Antibody Fv variants against a bacterial carrier domain-containing protein

The target was a bacterial carrier domain-containing protein: MTEQEIRQILLDALENLFEIDVSQVSGSTHLYEDLEIDSIDAIDLIDHIKRQTGHKLQAEDFRAVRTIDDVVAAVLNKAEQV

The starting Fv, numbered sequentially along each chain, was: VH: QVQLQESGPGLVKPSETLSLTCTVSGFPVEFGRLHWVRQAPGKGLEWLGVIYGIRGAVYNTPFTSRLTISVDTSKNQFSLKLSSVTAADTAVYYCARGVGKVIRHWGQGTLVTVSS VL: EIVLTQSPDFQSVTPKEKVTITCRASQSVGKYLHWYQQKPDQSPKLLIKHASTLMSGIPSRFSGSGSGTDFTLTINSLEAEDAATYYCQQSESLPYTFGQGTKLEIK

The two are predicted to dock like this:
Amino acid sequence: MTEQEIRQILLDALENLFEIDVSQVSGSTHLYEDLEIDSIDAIDLIDHIKRQTGHKLQAEDFRAVRTIDDVVAAVLNKAEQV
Amino acid sequence: QVQLQESGPGLVKPSETLSLTCTVSGFPVEFGRLHWVRQAPGKGLEWLGVIYGIRGAVYNTPFTSRLTISVDTSKNQFSLKLSSVTAADTAVYYCARGVGKVIRHWGQGTLVTVSS
Amino acid sequence: EIVLTQSPDFQSVTPKEKVTITCRASQSVGKYLHWYQQKPDQSPKLLIKHASTLMSGIPSRFSGSGSGTDFTLTINSLEAEDAATYYCQQSESLPYTFGQGTKLEIK
């Protein structure tokens, strides 16, 4: 699964789950400060990505995540584990 | 486009269980923050609880012993059951979908009257 | 729980005048204060989220301000269609709570 595919899954989730205008979202956009989602929203986001990618994602995989690029990197790192 | 529609009996006898269903279109209920809110005739809005898709529910304190909110993902519905009703439970009941921490999309509401 | 107190409870207003409704929280809700409009026999309609963010499709005569405990909804030139009951609602903490409502009528 490519970085581009993961990024698109994330952008679609932000739009569908949270009604965020993704045209203003970049890799450096902050989840909590810029998009105003909370820790419960983050759980919903992780669950959605888990189901779309089939990867075993957990909240601990996202502890240090702050930006869109951080989320994409965390998912990519999990996808590379055996 | 997200739409919500309440359904259920408009009349419930005292001491029985009030049971309502909300049919959701345009959004999968397993990912939702799904709320029930009620409004007694001529009164303000009262938040009853929220269910986080299949992850469980949180109820307003006065209702914790009587209220159950549940989800049916196969029908894309969520429901409310309020046991041991009295005339004080007469209200318009709204189902609603949250977007983040905001109650965004509302059903049209259904009046439930508790009377003999 | 967080109690929201609106002021006034009721106001009769002349068209084209400015209307101000206040909402005071019993403890800080940060920016997690939202405003709804409800017309008779209708469901609530979200006007403003997060204290000051105007929802798409809501006329620009509506605005919100405040943070923490003190919030204001302003209608900058009242129109007849704005006759309704207005509620503030907080989502800082569960349980979510609503203000008691402010009913606006047209003179």

All structures and effects of sequence changes described here came from computational prediction, not from measurement.

Candidate 1, heavy R33N, ranked lower than its parent, the starting design. Heavy Arg33 had formed salt bridges with target Asp38 and Asp41 and rested against Ile40. The variant could not be placed reliably, but a short, neutral asparagine would be unable to keep that charge pairing.

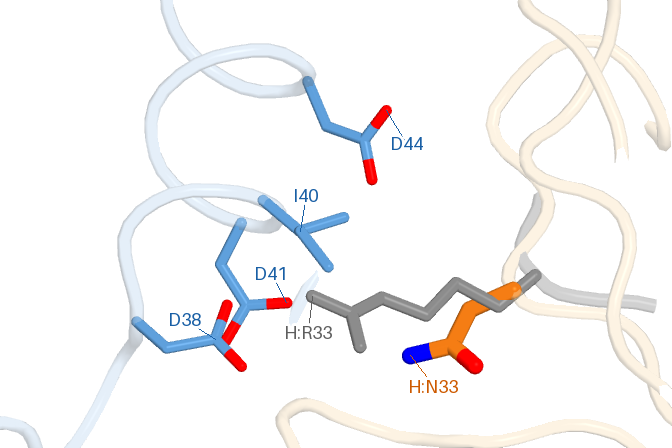
Heavy R33N is shown with the old side chain in gray, the new one in orange, and target Asp38, Ile40, Asp41 and Asp44 in blue. The close-ups each come from a single predicted structure, whose polar contacts are dashed; the description keeps to bonds found in a majority of the models.

Candidate 2 combined heavy E30R, G100A and R104F, and predicted binding was reduced. Heavy Glu30 had grazed target Arg51, heavy Gly100 had brushed target Phe18 and Asp41, and heavy Arg104 had formed a salt bridge with target Glu19. Losing that bridge or bringing like charges together may have hurt, but the modelled complex was too uncertain to tell.

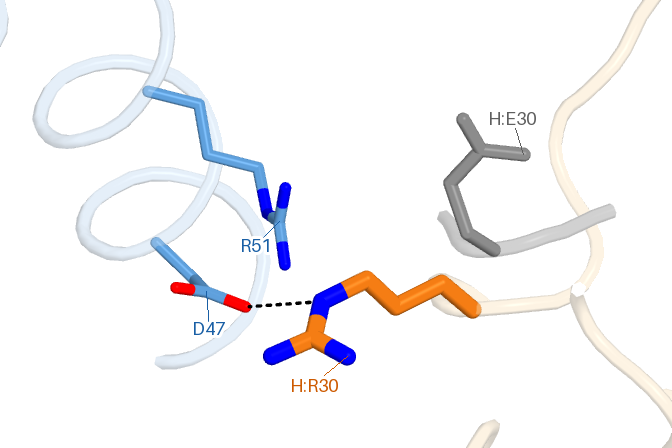
Heavy E30R is shown with target Asp47 and Arg51.

Candidate 3, heavy F31K with light H50N, underperformed in silico. Heavy Phe31 had lain against target Leu17, His48 and Arg51, while light His50 hydrogen-bonded to target Glu36. No dependable binding mode emerged. Lysine plausibly suited that partly nonpolar, partly basic patch poorly, though either replacement could have been responsible.

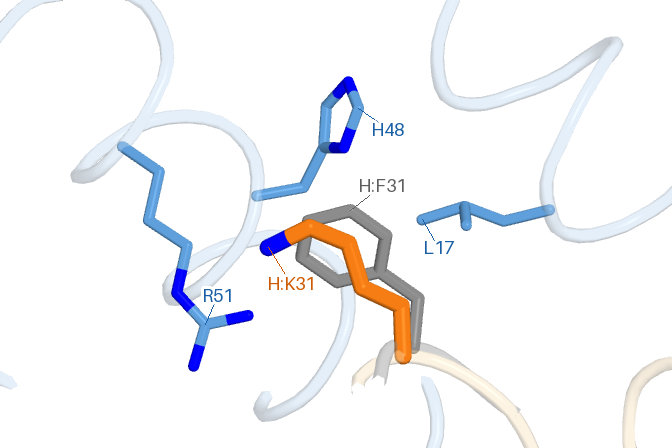
Heavy F31K is overlaid on the parent's pose beside target Leu17, His48 and Arg51.

Candidate 4, heavy G100R, was predicted to bind far more tightly and became the parent. Where glycine had scarcely reached the target, this CDR-H3 arginine hydrogen-bonded to the backbone of target Phe18 and Leu35 and lay along Phe18, Ile20 and Asp41. Its reach and hydrogen-bond donors apparently outweighed the loss of contacts between heavy Arg97 and target Asn16, and between heavy Lys101 and target Asp38.

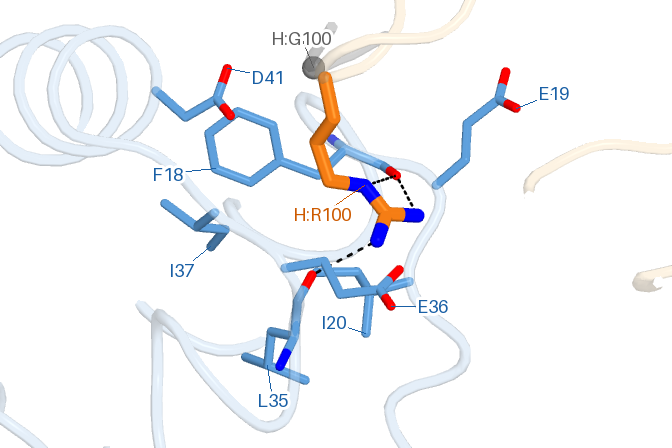
Heavy G100R is shown with target Phe18, Ile20, Leu35 and Asp41.

Candidate 5 carried heavy R55Y and R100H and ranked far lower. Heavy Arg55, in CDR-H2, had touched target Ile43 and formed a salt bridge with Asp44. The new contacts could not be trusted, but tyrosine lacks the charge for that bridge, and histidine was probably too short for the backbone bonds made by heavy Arg100.

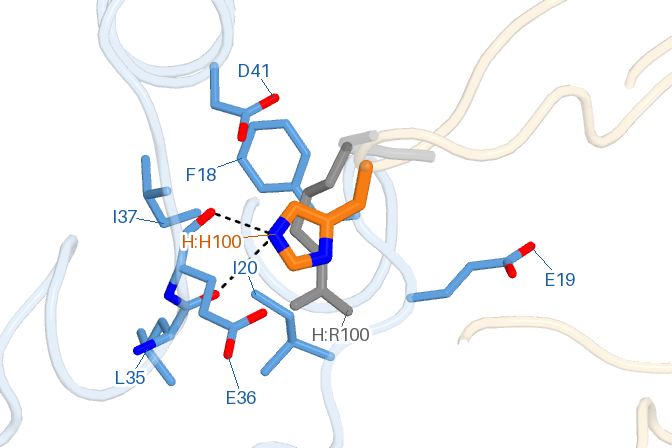
Heavy R100H is shown with target Phe18, Ile20, Leu35 and Asp41.

In candidate 6, heavy R55L and R97W together were predicted to be damaging. Leucine gave up the contacts with target Ile43 and Asp44. Tryptophan only skimmed target Leu17, whose backbone had hydrogen-bonded to heavy Arg97. Heavy Val99 and His105 also lost hold of target Glu19, and gains such as a salt bridge from heavy Arg100 to target Glu36 evidently did not compensate.

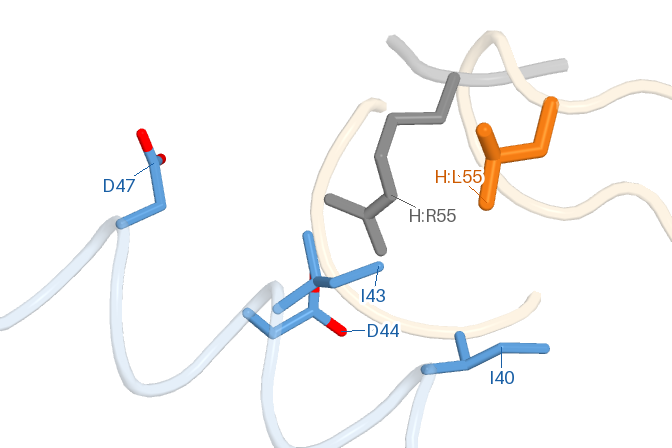
Heavy R55L is shown with target Ile40, Ile43, Asp44 and Asp47.

Candidate 7, heavy F31H plus R104V, was predicted to bind more weakly. The smaller ring kept target Leu17 and His48 but no longer reached Asp47 or Arg51. Valine could not maintain the salt bridge to target Glu19, although heavy Arg97 took one up, and light His50 lost its hydrogen bond to target Glu36.

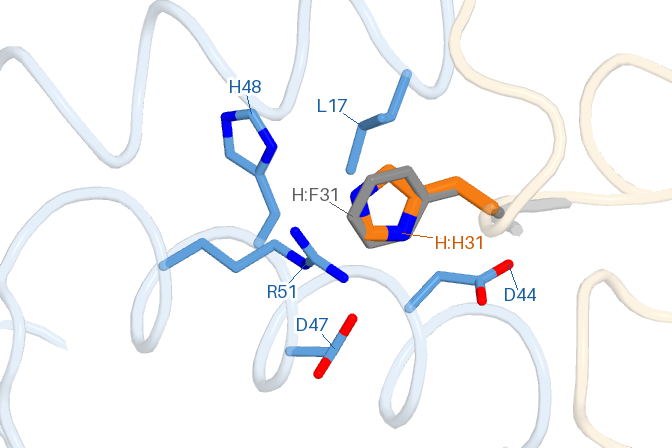
Heavy F31H is shown with target Leu17, Asp47, His48 and Arg51.

Heavy R33G, candidate 8, reduced predicted binding. The salt bridges to target Asp38 and Asp41 disappeared with the side chain, and glycine made no lasting contact. Together with the asparagine result, this suggested that the acidic patch favored a positive partner in CDR-H1.

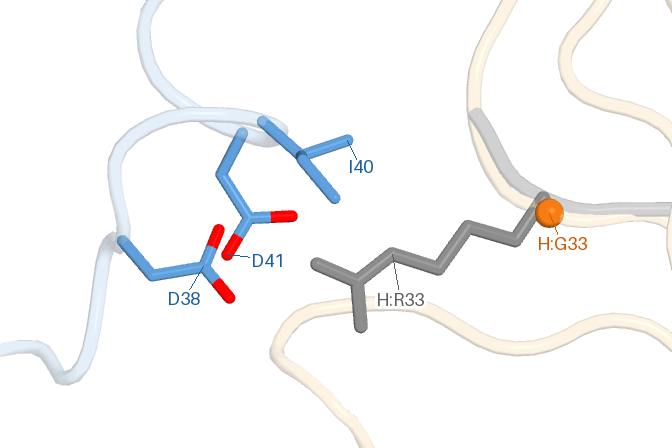
Heavy R33G is shown with target Asp38, Ile40 and Asp41.

Candidate 9, heavy G32Y, ranked far below the parent. Heavy Gly32 had hydrogen-bonded through its backbone to target Asp44. So close an approach may have left no room for a ring, although there was no reliable model of the variant to confirm a clash.

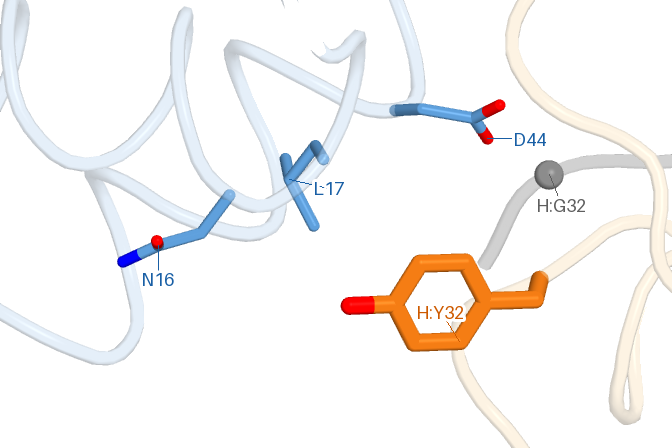
Heavy G32Y is shown with target Asn16, Leu17 and Asp44.

Candidate 10 brought together heavy F31Y, A57S and R100G, and it underperformed in silico. Tyrosine added a hydrogen bond to target Arg51 but lost Asp47, and heavy position 57 made no stable contact before or after. The return to glycine removed the bonds to the backbone of target Phe18 and Leu35, the likeliest cause given candidate 4.

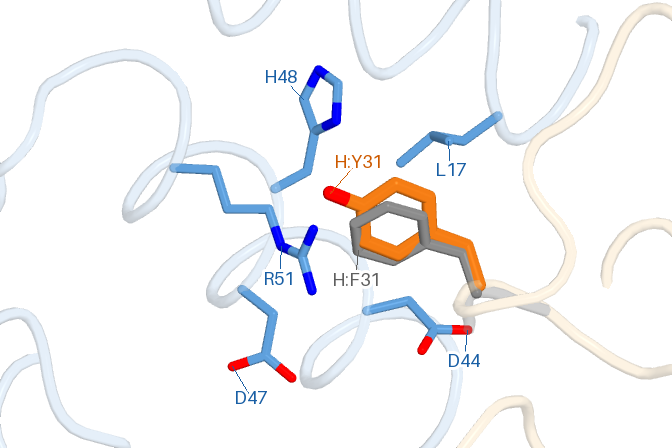
Heavy F31Y is shown with target Leu17, Asp47, His48 and Arg51.

With heavy F31Y and R33K in candidate 11, predicted binding was improved, and both passed into the new parent. Tyrosine kept the phenylalanine's contacts and extended them to target Asp44. Lysine preserved the salt bridges to target Asp38 and Asp41 and also leaned on Ile40. Elsewhere, heavy Arg97 gained a salt bridge to target Glu19, while heavy Glu30 lost one to target Arg51. Neither replacement was tried alone, so the credit belonged to the pair.

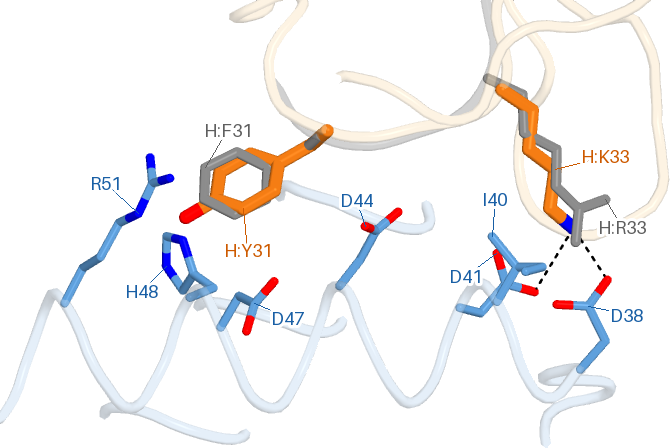
Heavy F31Y and R33K are shown with target Asp38, Ile40, Asp41, Asp44, Asp47, His48 and Arg51.

Candidate 12, heavy Y52F, left predicted binding essentially unchanged and was not carried forward. Either ring at this CDR-H2 position sat against target Ile40, which suggested that the hydroxyl contributed little.

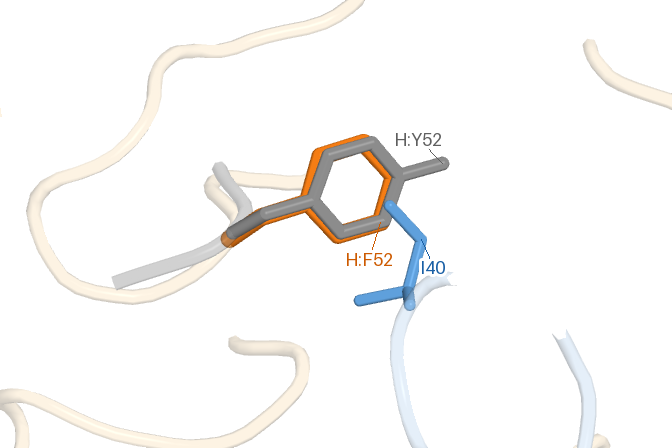
Heavy Y52F is shown with target Ile40.

Candidate 13, heavy R100G alone, was predicted to bind far more weakly. Arginine had bonded to the backbone of target Phe18 and Leu35 and nestled against Phe18, Ile20 and Ile37. Glycine made only glancing contact with target Glu36, Asp38 and Asp41. This mirrored candidate 4 in a different parent.

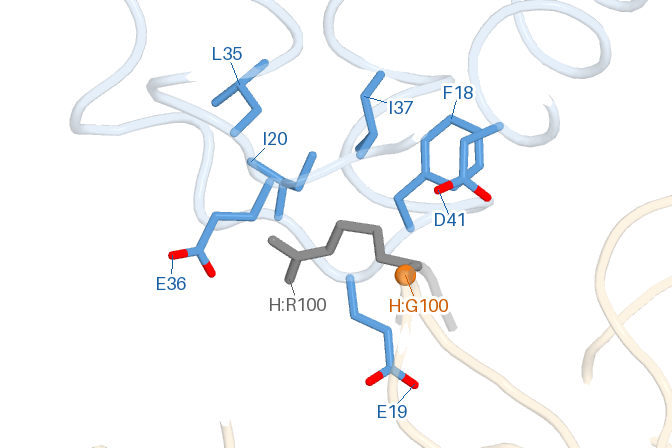
Heavy R100G is shown with target Phe18, Ile20, Leu35 and Ile37.

Candidate 14, with heavy L34W, heavy R104K and light K31H, outperformed the parent in silico and took its place. Neither residue at heavy position 34 engaged the target steadily, and heavy Lys104 retained the salt bridge to target Glu19. In CDR-L1, light His31 stayed against target Glu36, with a hydrogen bond replacing the salt bridge. Heavy Tyr31 gained a hydrogen bond to target Arg51 but left Leu17, and heavy Arg55 lost a salt bridge to target Asp47. These exchanges did not clearly explain the gain or single out a replacement.

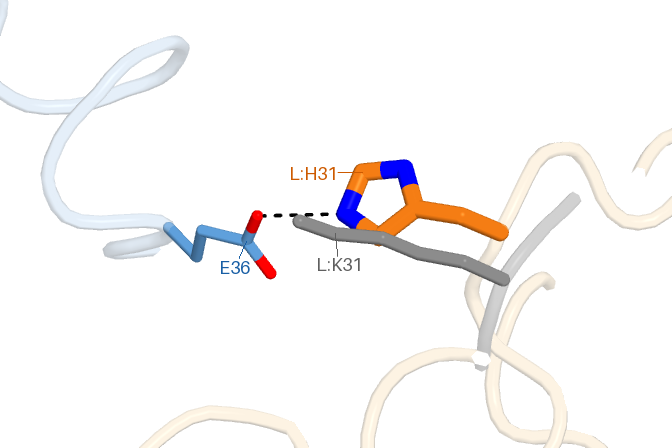
Light K31H is shown with target Glu36.

Heavy K33H, candidate 15, was predicted to be severely damaging. Histidine hydrogen-bonded to target Asp44 but abandoned the salt bridges to Asp38 and Asp41 and the contact with Ile40. Neighboring heavy Tyr31 and Gly32 both lost target Asp44. A shorter, mostly neutral side chain again seemed a poor match for the aspartates.

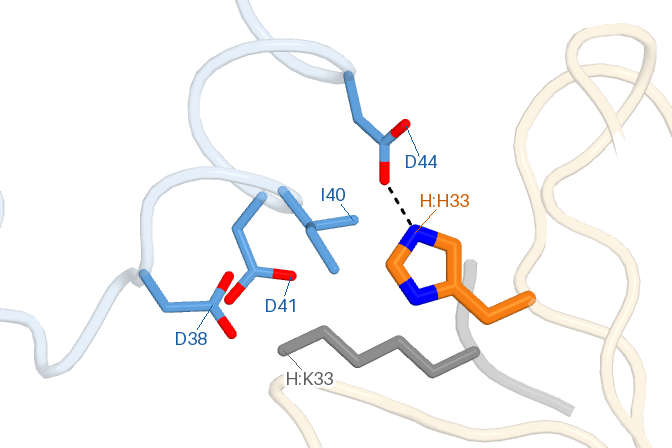
Heavy K33H is shown with target Asp38, Ile40, Asp41 and Asp44.

Candidate 16 combined heavy K33G, heavy R100P and light Y32T, and it ranked far lower. Glycine removed the salt bridges to target Asp38 and Asp41. Proline touched target Phe18, Ile37 and Asp41 but had no donor for the target backbone, and threonine lost a faint contact with target Glu36. Earlier single replacements pointed to the heavy-chain changes as the probable causes.

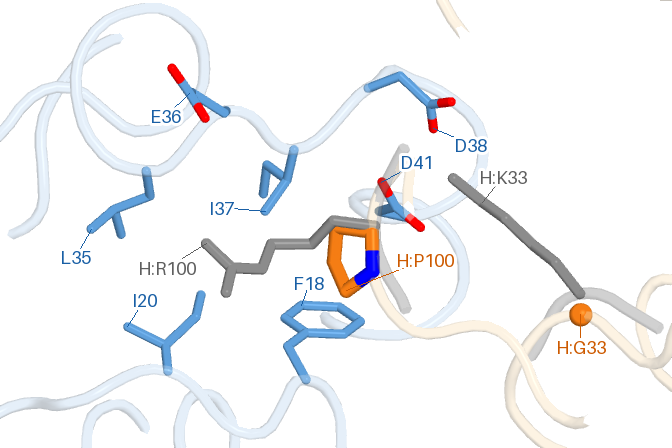
Heavy R100P and K33G are shown with target Phe18, Leu35, Ile37, Asp38 and Asp41.

For candidate 17, heavy V99M, predicted binding was reduced. Methionine met target Phe18 and Glu19 as valine had, but adjacent heavy Arg100 lost its hydrogen bond to the backbone of target Phe18. The longer side chain may have nudged CDR-H3 out of position.

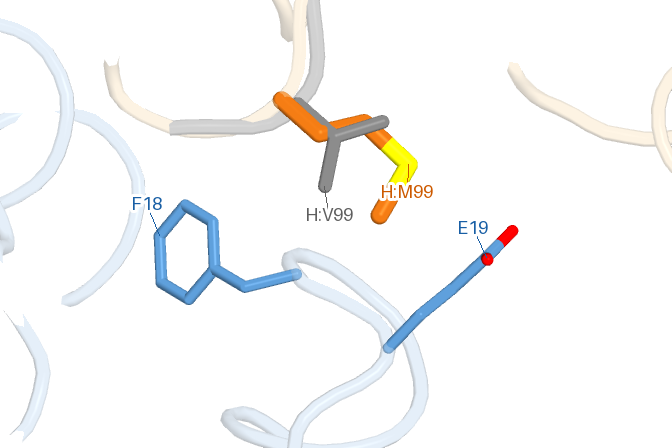
Heavy V99M is shown with target Phe18 and Glu19.

Candidate 14 was the best design overall, ranking far above the start with a confidently predicted interface. It carried heavy F31Y, R33K, L34W, G100R and R104K, along with light K31H.

Its sequence was: VH: QVQLQESGPGLVKPSETLSLTCTVSGFPVEYGKWHWVRQAPGKGLEWLGVIYGIRGAVYNTPFTSRLTISVDTSKNQFSLKLSSVTAADTAVYYCARGVRKVIKHWGQGTLVTVSS VL: EIVLTQSPDFQSVTPKEKVTITCRASQSVGHYLHWYQQKPDQSPKLLIKHASTLMSGIPSRFSGSGSGTDFTLTINSLEAEDAATYYCQQSESLPYTFGQGTKLEIK

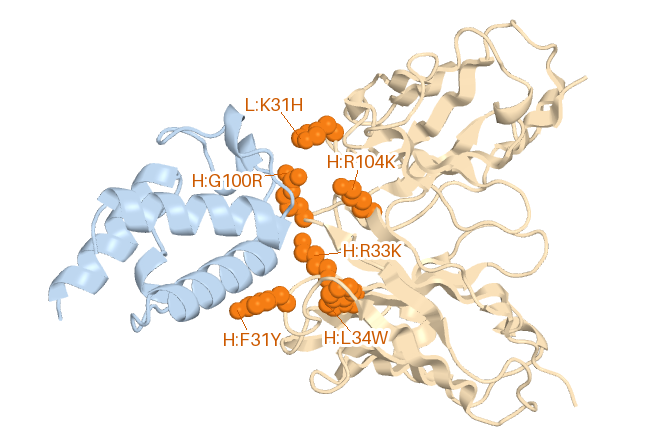
The final complex is shown with the target in pale blue, the binder in pale orange and the side chains that differ from the start as orange spheres.

Overall, the predictions favored a binder that met this acidic surface with positive side chains and covered the nonpolar residues among its charges. The clearest preferences were arginine at heavy 100, reaching the backbone of target Phe18 and Leu35, and lysine or arginine at heavy 33, pairing with target Asp38 and Asp41. They also favored glycine at heavy 32 beside target Asp44 and compact valine at heavy 99, while tyrosine and phenylalanine served about equally at heavy 52 against target Ile40.

Combined replacements gave less direct support for tyrosine or phenylalanine at heavy 31, arginine at heavy 55 and 97, a positive residue at heavy 104 facing target Glu19, and hydrogen-bond donors at light 31 and 50 facing target Glu36. The changes to avoid, by these predictions, were shortening heavy Arg100, removing the charge at heavy 33, and adding bulk at heavy 32 or 99.